User: An aspartate sits on a strand of profilin from an unclassified Yarrowia, amid hydrophobic side chains and near a helix. How does this nanobody approach it?

Target: MSEIAKALDAMLQDSGELSGAIAMRPDYLCIGARGCAVPKDASHFAEAEKLFDADGCVSIDFKDYLVTLQKGQGVIIGVYRPK

Starting nanobody: QVKLQQSGGGLVQPGGSLRLSCAASESIPKLYTMGWYRQAPGNQRELVATITDGGRTDYADSVKGRFTISRDNAKNTVYLQMNNLEPGDTAVYYCNLKVPLREGISAFYWGQGTQVTVSS

Predicted complex (target, then binder):
């Protein structure tokens, strides 16, 4: 049982607005995906590495979703919201 | 580390003018579009004007001839000159910056919003 998997499940349960969530290592290797998120999405998000703002955040127009990436301590979390 | 900082706005009588500014905190790739959107209470956010890196502009029909978008690439800043303001222009105005990535994916940034109120 992964701590990451529990965290992603909790995020989706706590917010009715999220359609999916993804957790990635700093090198964009996917370590968890839930809902509409799939592991392959991580390779697309690597393209945004140099675009994170001062708060460690970047917003991405991705397919049918608006995805927000947030850098944390050793992890990057992406949350998916419907457009 | 990109951040959009807006300035300008305020309260003005019908027929008046305002100028909005939006500055990006850092240099950004030349292939990006900046624009202005607005949102009145109870309404969806709507496009007002856009300007490409090359200077091509586009406007919502409701503001054509009254609003002018411009940009200063040296300062990473976009401006919206709003003339002949009407009560219907009352809204929170948001600056937007969109950076294309590969294969139709893009990063985007929103400014914090500035209130424009047109009231007699």

Model: Mainly through CDR3. Numbering each chain sequentially, that aspartate is the target's Asp61, and it forms a salt bridge with the binder's Lys98. The binder's Ser106 and Phe108 make backbone hydrogen bonds along the same strand, while its Leu101 and Arg102 meet Glu47 on the target's helix. All structures here are models, and every binding outcome is predicted from them rather than measured.

User: With the starting nanobody as the reference, how does a candidate with the CDR3 substitutions p.Phe108Tyr and p.Tyr109Gly fare?

Model: It is predicted to bind far more weakly. In the reference, Phe108 lies over the target's Ser59, Ile60, Asp61 and Leu66, and Tyr109 hydrogen-bonds to the backbone of the target's Leu51. Glycine cannot supply a side-chain bond, but the candidate has no reliable pose to show which change matters.

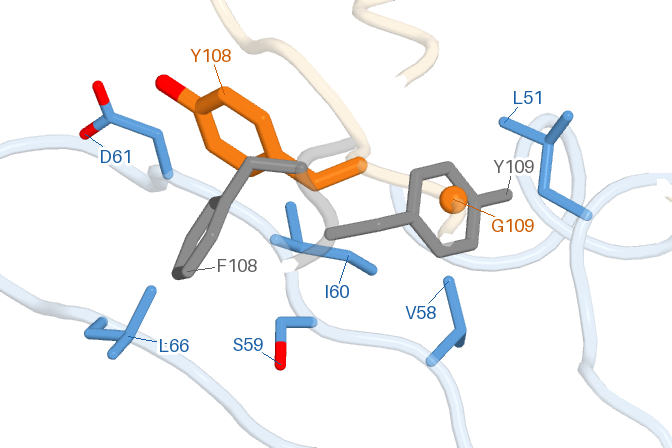
Positions of p.Phe108Tyr and p.Tyr109Gly near the target's Leu51, Ser59 and Asp61, with old side chains gray, new ones orange and target residues blue. In every panel, a dashed line is a polar contact in that particular model; only those that persist from model to model count as bonds in the text.

User: What about p.Met34Arg in CDR1, with p.Val99Ile and p.Phe108Ile in CDR3?

Model: Predicted affinity decreases sharply. Val99 normally touches the target's Leu51, Phe108 covers the strand, and Met34 has no steady contact. Position 34 usually points into a nanobody's core, where a charge could disturb the fold, though the uncertain model cannot confirm this.

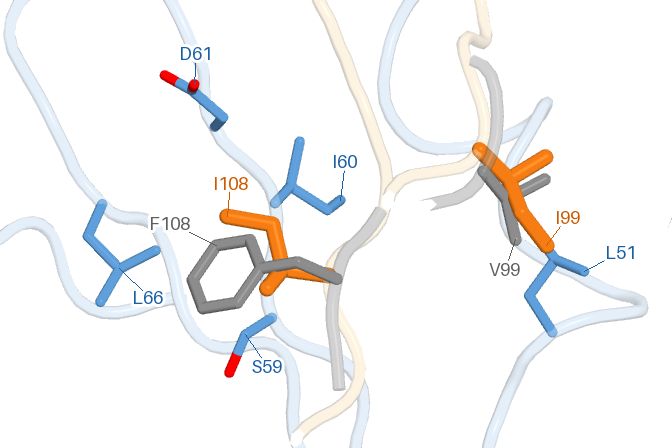
Close-up of p.Phe108Ile and p.Val99Ile with the target's Leu51, Ser59 and Asp61.

User: And p.Lys98Arg alone, at the start of CDR3?

Model: This is expected to help, and the candidate becomes the reference. Both residues form a salt bridge with the target's Asp61. Arginine's flat guanidinium group can offer a carboxylate paired hydrogen bonds, which may explain the gain.

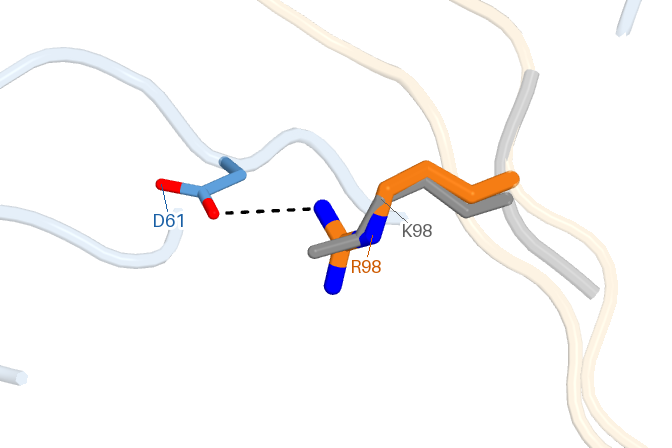
The p.Lys98Arg substitution beside the target's Asp61.

User: How do p.Glu103Ser and p.Ile105Leu do, midway along the loop?

Model: They underperform badly in silico. Glu103 only grazes the target's His44, whereas Ile105 rests against both His44 and Phe62. Leucine keeps the hydrophobicity but branches differently, so shape may matter. With no dependable placement for the candidate, neither substitution can be singled out.

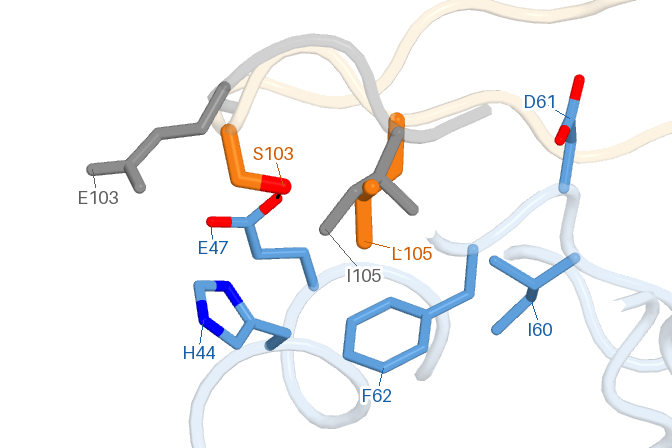
View of p.Ile105Leu and p.Glu103Ser near the target's His44 and Phe62.

User: Suppose the candidate carries p.Val99Gly and p.Leu101Ser.

Model: That is expected to hurt severely, and no clear binding mode emerges. Val99 and Leu101 lean on the target's helix at Leu51 and Glu47, respectively. Shrinking both probably removes nonpolar surface and loosens the loop.

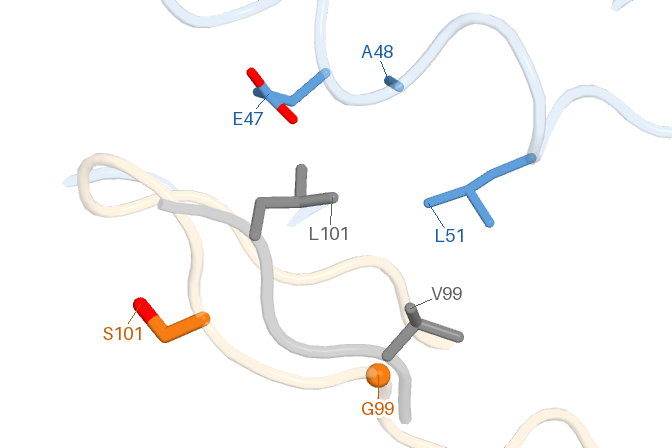
The target's Glu47, Ala48 and Leu51 alongside p.Leu101Ser and p.Val99Gly.

User: What happens with p.Met34Arg and p.Phe108Ile, leaving Val99 alone?

Model: Much weaker binding is again predicted, with an unresolved pose, so the valine change is not needed for the drop. A buried arginine could be responsible, as could replacing the ring over the target's strand with a beta-branched side chain.

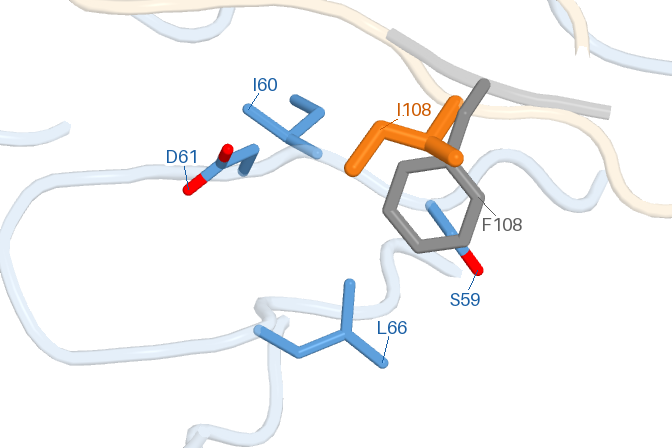
Close-up of p.Phe108Ile with the target's Ser59, Ile60, Asp61 and Leu66.

User: And p.Ser106Gly with p.Tyr109Lys?

Model: Predicted affinity falls steeply, and the binder's position becomes uncertain. Ser106 bonds backbone to backbone with the target's Asp61, which glycine could also do, though with more flexibility. Lysine replaces a ring that both touches and hydrogen-bonds to the target's Leu51, so both anchors may suffer.

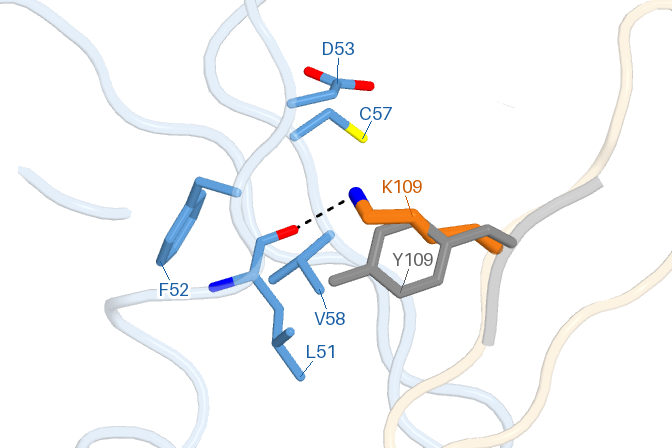
The p.Tyr109Lys substitution near the target's Leu51, Phe52 and Asp53.

User: What does p.Val99Glu do alongside p.Phe108Ile?

Model: The pair is expected to hurt greatly, leaving no trustworthy pose. Glutamate puts a charge where valine meets the target's hydrophobic Leu51, on an already acidic surface. Isoleucine at 108 again accompanies a large drop, but it never appears alone, so its share is unknown.

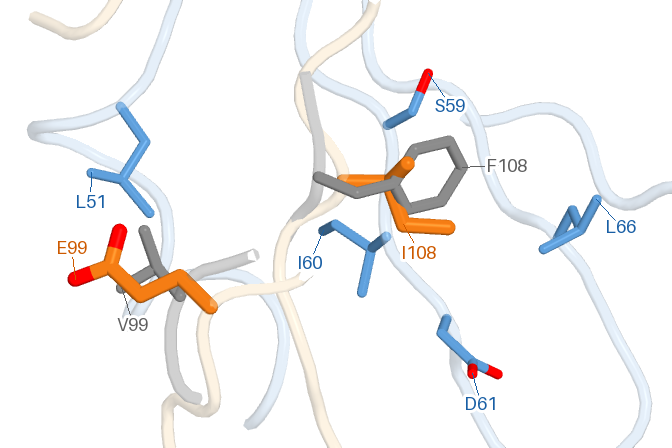
View of p.Phe108Ile and p.Val99Glu with the target's Leu51, Ser59 and Asp61.

User: How about the neighbors p.Ser106Tyr and p.Ala107Ser?

Model: This candidate is predicted to bind much more weakly and cannot be placed with confidence. Ser106 pairs with the target's Asp61, and Ala107 brushes its Leu51, Val58, Ser59 and Ile60. A bulky ring or a hydroxyl beside those mostly nonpolar residues might disturb the backbone pairing.

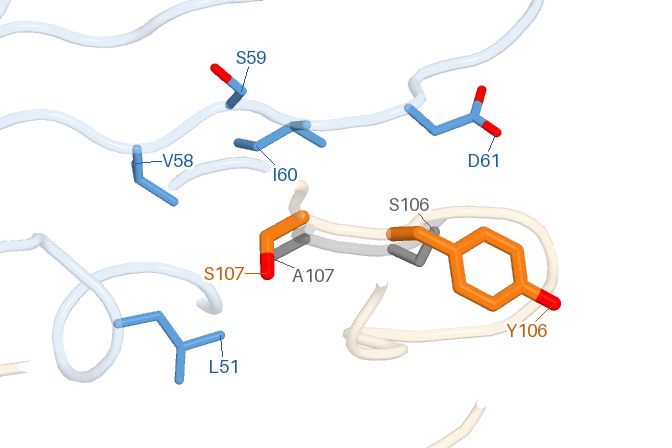
The target's Leu51 and Val58 through Asp61 beside p.Ser106Tyr and p.Ala107Ser.

User: What is the outcome for p.Arg98Gln, p.Arg102Leu and p.Tyr109Ile?

Model: They underperform by a wide margin in silico. The neutral replacements cannot form the salt bridges from Arg98 to the target's Asp61 and from Arg102 to its Glu47, and isoleucine lacks tyrosine's hydroxyl. Losing so many polar anchors plausibly explains why no convincing complex appears.

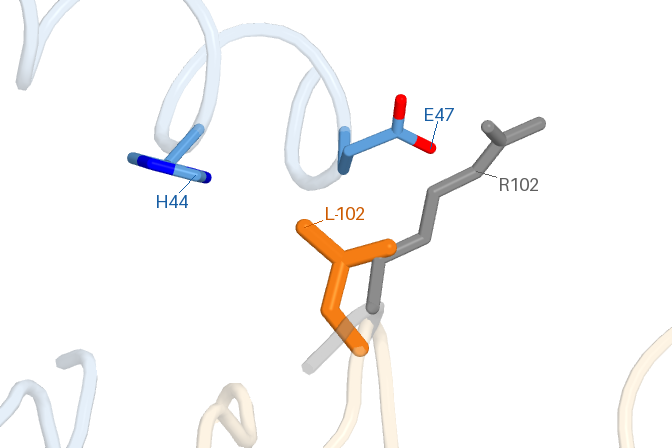
Close-up of p.Arg102Leu with the target's His44 and Glu47.

User: And p.Tyr109Ile with p.Ala107Gly?

Model: Predicted affinity decreases. Gly107 still skims the target, but Ile109 makes no steady contact, giving up tyrosine's hydrogen bond and packing at the target's Leu51. The binder's Gln1 also loses the target's Asp53, and Phe108 loses its Ile60, suggesting that this end of the interface loosens.

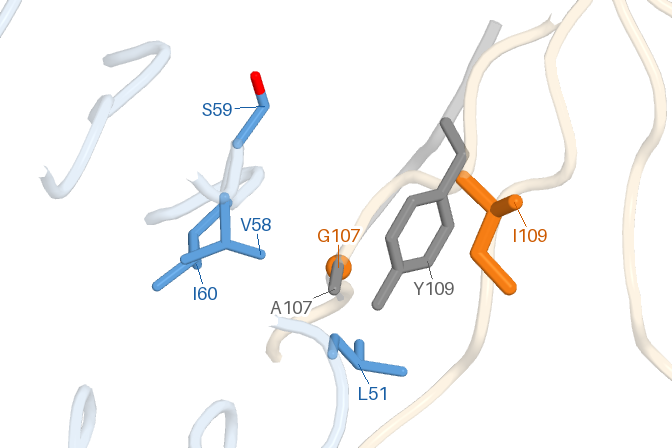
View of p.Ala107Gly and p.Tyr109Ile near the target's Leu51, Ser59 and Ile60.

User: What does p.Phe108Leu do by itself?

Model: It is expected to hurt. Leucine keeps the backbone bond to the target's Ser59 and the contact with Asp61, but no longer presses on Ser59, Ile60 or Leu66. The binder's Arg98 settles closer against the target's Asp61, apparently without compensating in this setting.

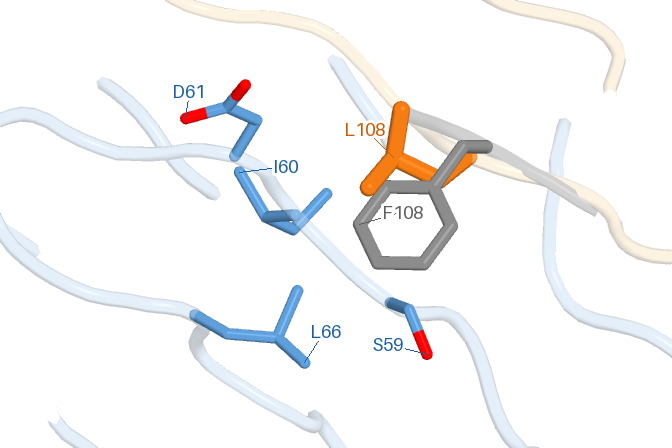
The p.Phe108Leu substitution with the target's Ser59, Ile60, Asp61 and Leu66.

User: How do p.Leu101Ile and p.Ile105Met compare with the reference?

Model: Together they outperform it in silico, and both carry forward. Ile101 extends its contact from the target's Glu47 to Ala48 and Leu51. Met105 keeps the target's His44 and Phe62 and reaches Phe45 and Ile60, as suits a long, flexible side chain. Fuller packing between helix and strand probably outweighs the lost packing of Arg102 on the target's Glu47 and Tyr109 on its Leu51.

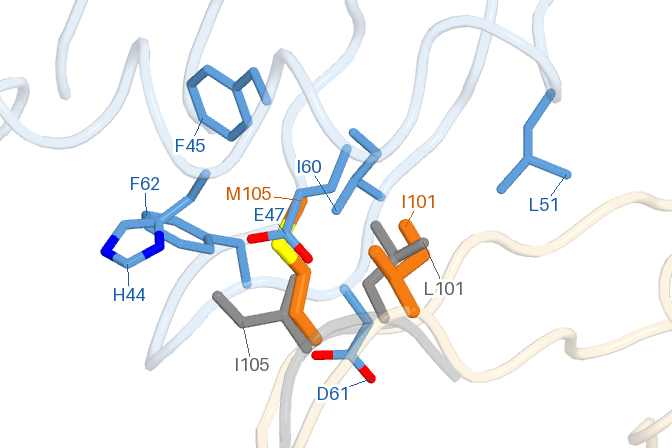
Close-up of p.Ile105Met and p.Leu101Ile among the target's His44, Phe45, Leu51, Ile60 and Phe62.

User: What about p.Gly104Asn, p.Phe108Tyr and p.Tyr109Leu?

Model: The candidate is predicted to bind more weakly. Asn104 adds packing and a backbone bond at the target's Lys63, and the binder's Arg102 and Ala107 pick up its His44 and Leu51, respectively. However, Tyr108 covers less of the strand than phenylalanine, Leu109 loses the hydrogen bond to the target's Leu51, and the binder's Pro29 slips off that residue too. The losses seem to dominate.

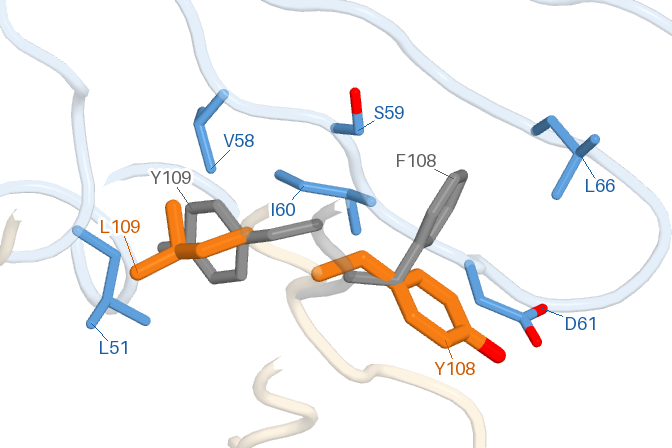
The target's Leu51, Ser59 and Asp61 beside p.Phe108Tyr and p.Tyr109Leu.

User: And p.Leu31Lys in CDR1, with p.Glu103Pro and p.Gly104Trp?

Model: Predicted affinity increases, making this the new reference. Where glycine hardly touches the target, Trp104 spreads its broad ring system against His44, Phe62 and Lys63, and its backbone bonds to Lys63. Positions 31 and 103 have no steady contact before or after, and the binder's Pro29 loses the target's Leu51. Tryptophan is the visible gain, but proline may stiffen the loop and the charge changes may suit this acidic site, so credit stays shared.

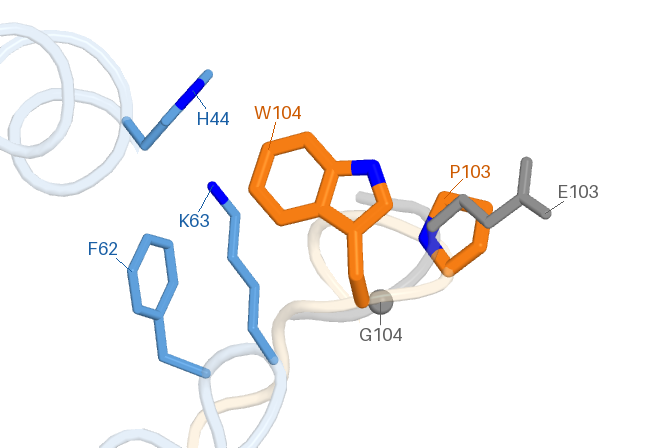
View of p.Gly104Trp and p.Glu103Pro with the target's His44, Phe62 and Lys63.

User: How does p.Arg102Asn fare alone?

Model: It underperforms in silico. The salt bridge to the target's Glu47 becomes a neutral hydrogen bond. As this is the only substitution, it suggests that arginine's charge and reach matter here.

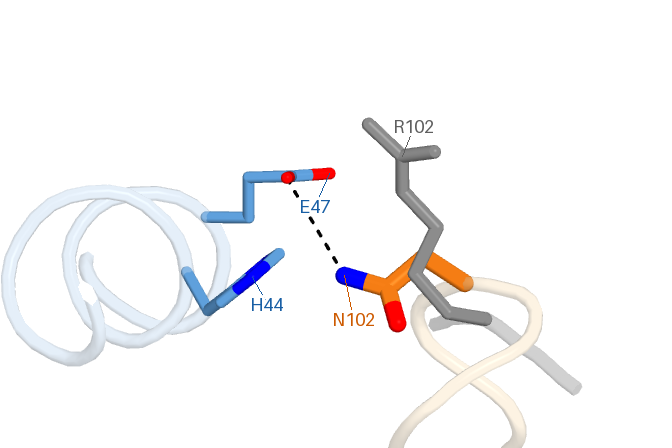
The p.Arg102Asn substitution near the target's His44 and Glu47.

User: What about p.Pro100Phe together with p.Phe108Leu?

Model: This candidate is predicted to bind more tightly and becomes the reference. Neither proline nor phenylalanine at 100 steadily touches the target, and Leu108 again keeps the backbone bond to the target's Ser59 and the Asp61 contact while covering less of the strand. The contacts do not explain the gain. Since leucine alone is predicted to hurt in the earlier background, its effect may depend on Phe100 or the other intervening substitutions.

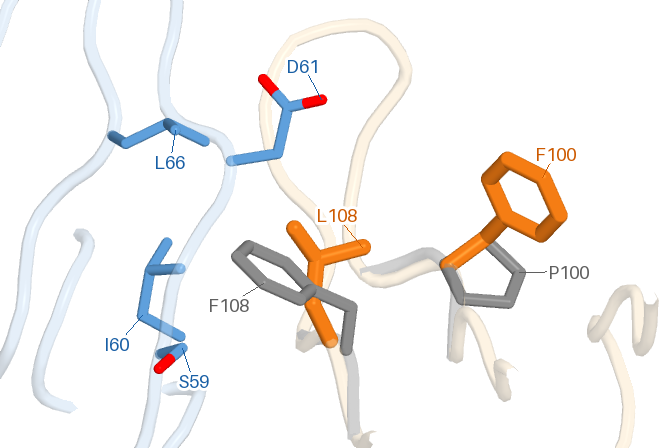
Close-up of p.Phe108Leu and p.Pro100Phe with the target's Ser59, Ile60, Asp61 and Leu66.

User: And p.Trp104Asn, p.Ser106Ile and p.Ala107Arg?

Model: They are expected to hurt heavily, and the modeled pose is unreliable. The ring against the target's His44, Phe62 and Lys63 disappears, a branched residue enters the pairing with its Asp61, and a long charged chain replaces the methyl now touching its Leu51. Any of these could contribute.

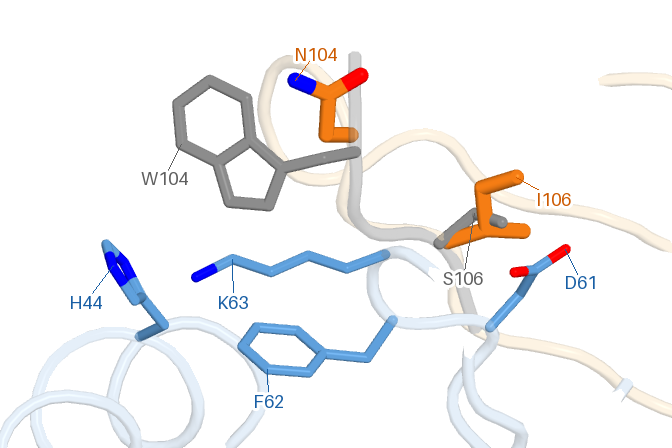
The p.Ser106Ile and p.Trp104Asn substitutions, overlaid on the reference pose, with the target's His44, Asp61, Phe62 and Lys63.

User: What does p.Ala107Tyr do on its own?

Model: Predicted affinity decreases drastically. Tyrosine keeps alanine's contact with the target's Leu51, adds Ala48 and Ile60, and hydrogen-bonds to the Ala48 backbone. Yet the binder's Ile101 loses the target's Glu47, Ala48 and Leu51. The ring appears to crowd it off the helix, costing more than the new contacts return.

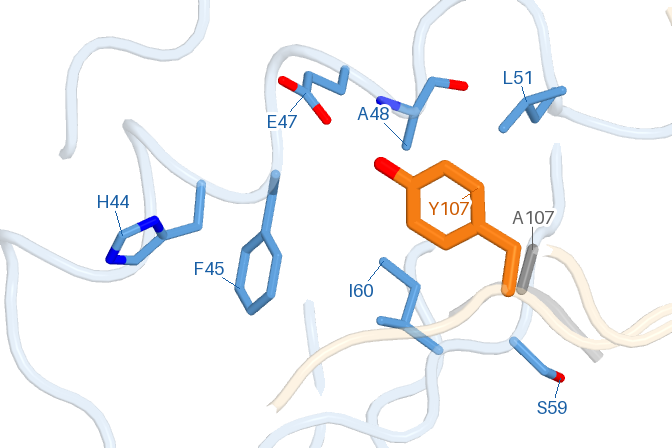
View of p.Ala107Tyr among the target's Glu47, Ala48, Leu51 and Ile60.

User: Which design comes out best overall?

Model: The reference carrying p.Leu31Lys, p.Lys98Arg, p.Pro100Phe, p.Leu101Ile, p.Glu103Pro, p.Gly104Trp, p.Ile105Met and p.Phe108Leu. It far outperforms the starting nanobody in silico, with a confidently modeled interface.

Its sequence: QVKLQQSGGGLVQPGGSLRLSCAASESIPKKYTMGWYRQAPGNQRELVATITDGGRTDYADSVKGRFTISRDNAKNTVYLQMNNLEPGDTAVYYCNLRVFIRPWMSALYWGQGTQVTVSS

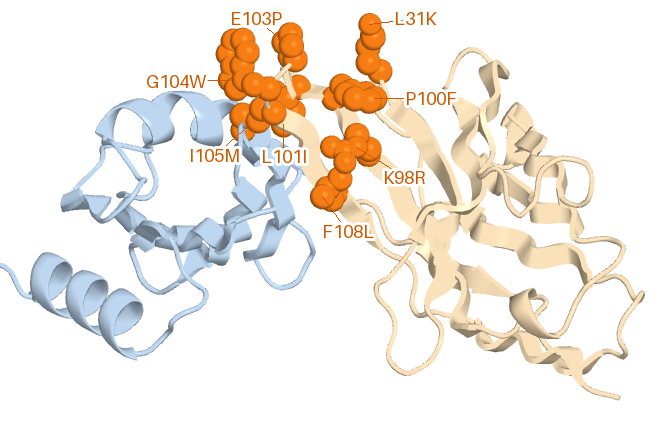
The whole final complex, with the target pale blue, the binder pale orange and side chains that differ from the start as orange spheres.

User: What does this target want from a binder?

Model: The predictions favor arginines at binder positions 98 and 102, facing the target's Asp61 and Glu47. Between those charges they favor fitted hydrophobic packing: Ile101 on the helix, Met105 reaching the target's Phe45 and Ile60, and Trp104 against its His44, Phe62 and Lys63, though each arrives with other substitutions.

They also favor backbone bonds from binder positions 104, 106 and 108 to the target's Lys63, Asp61 and Ser59, with serine at 106 and phenylalanine or leucine at 108, depending on the surrounding loop. Tyr109 keeps its bond to the backbone of the target's Leu51, and the framework's Gln1 rests by the target's Asp53 and Ala54.

The clearest things to avoid are bulk at 107, where alanine suffices, and losing the charge at 102. Every candidate that replaces the binder's Met34, Val99, Ser106 or Tyr109 also underperforms in silico, but always in combination, so those warnings are less certain.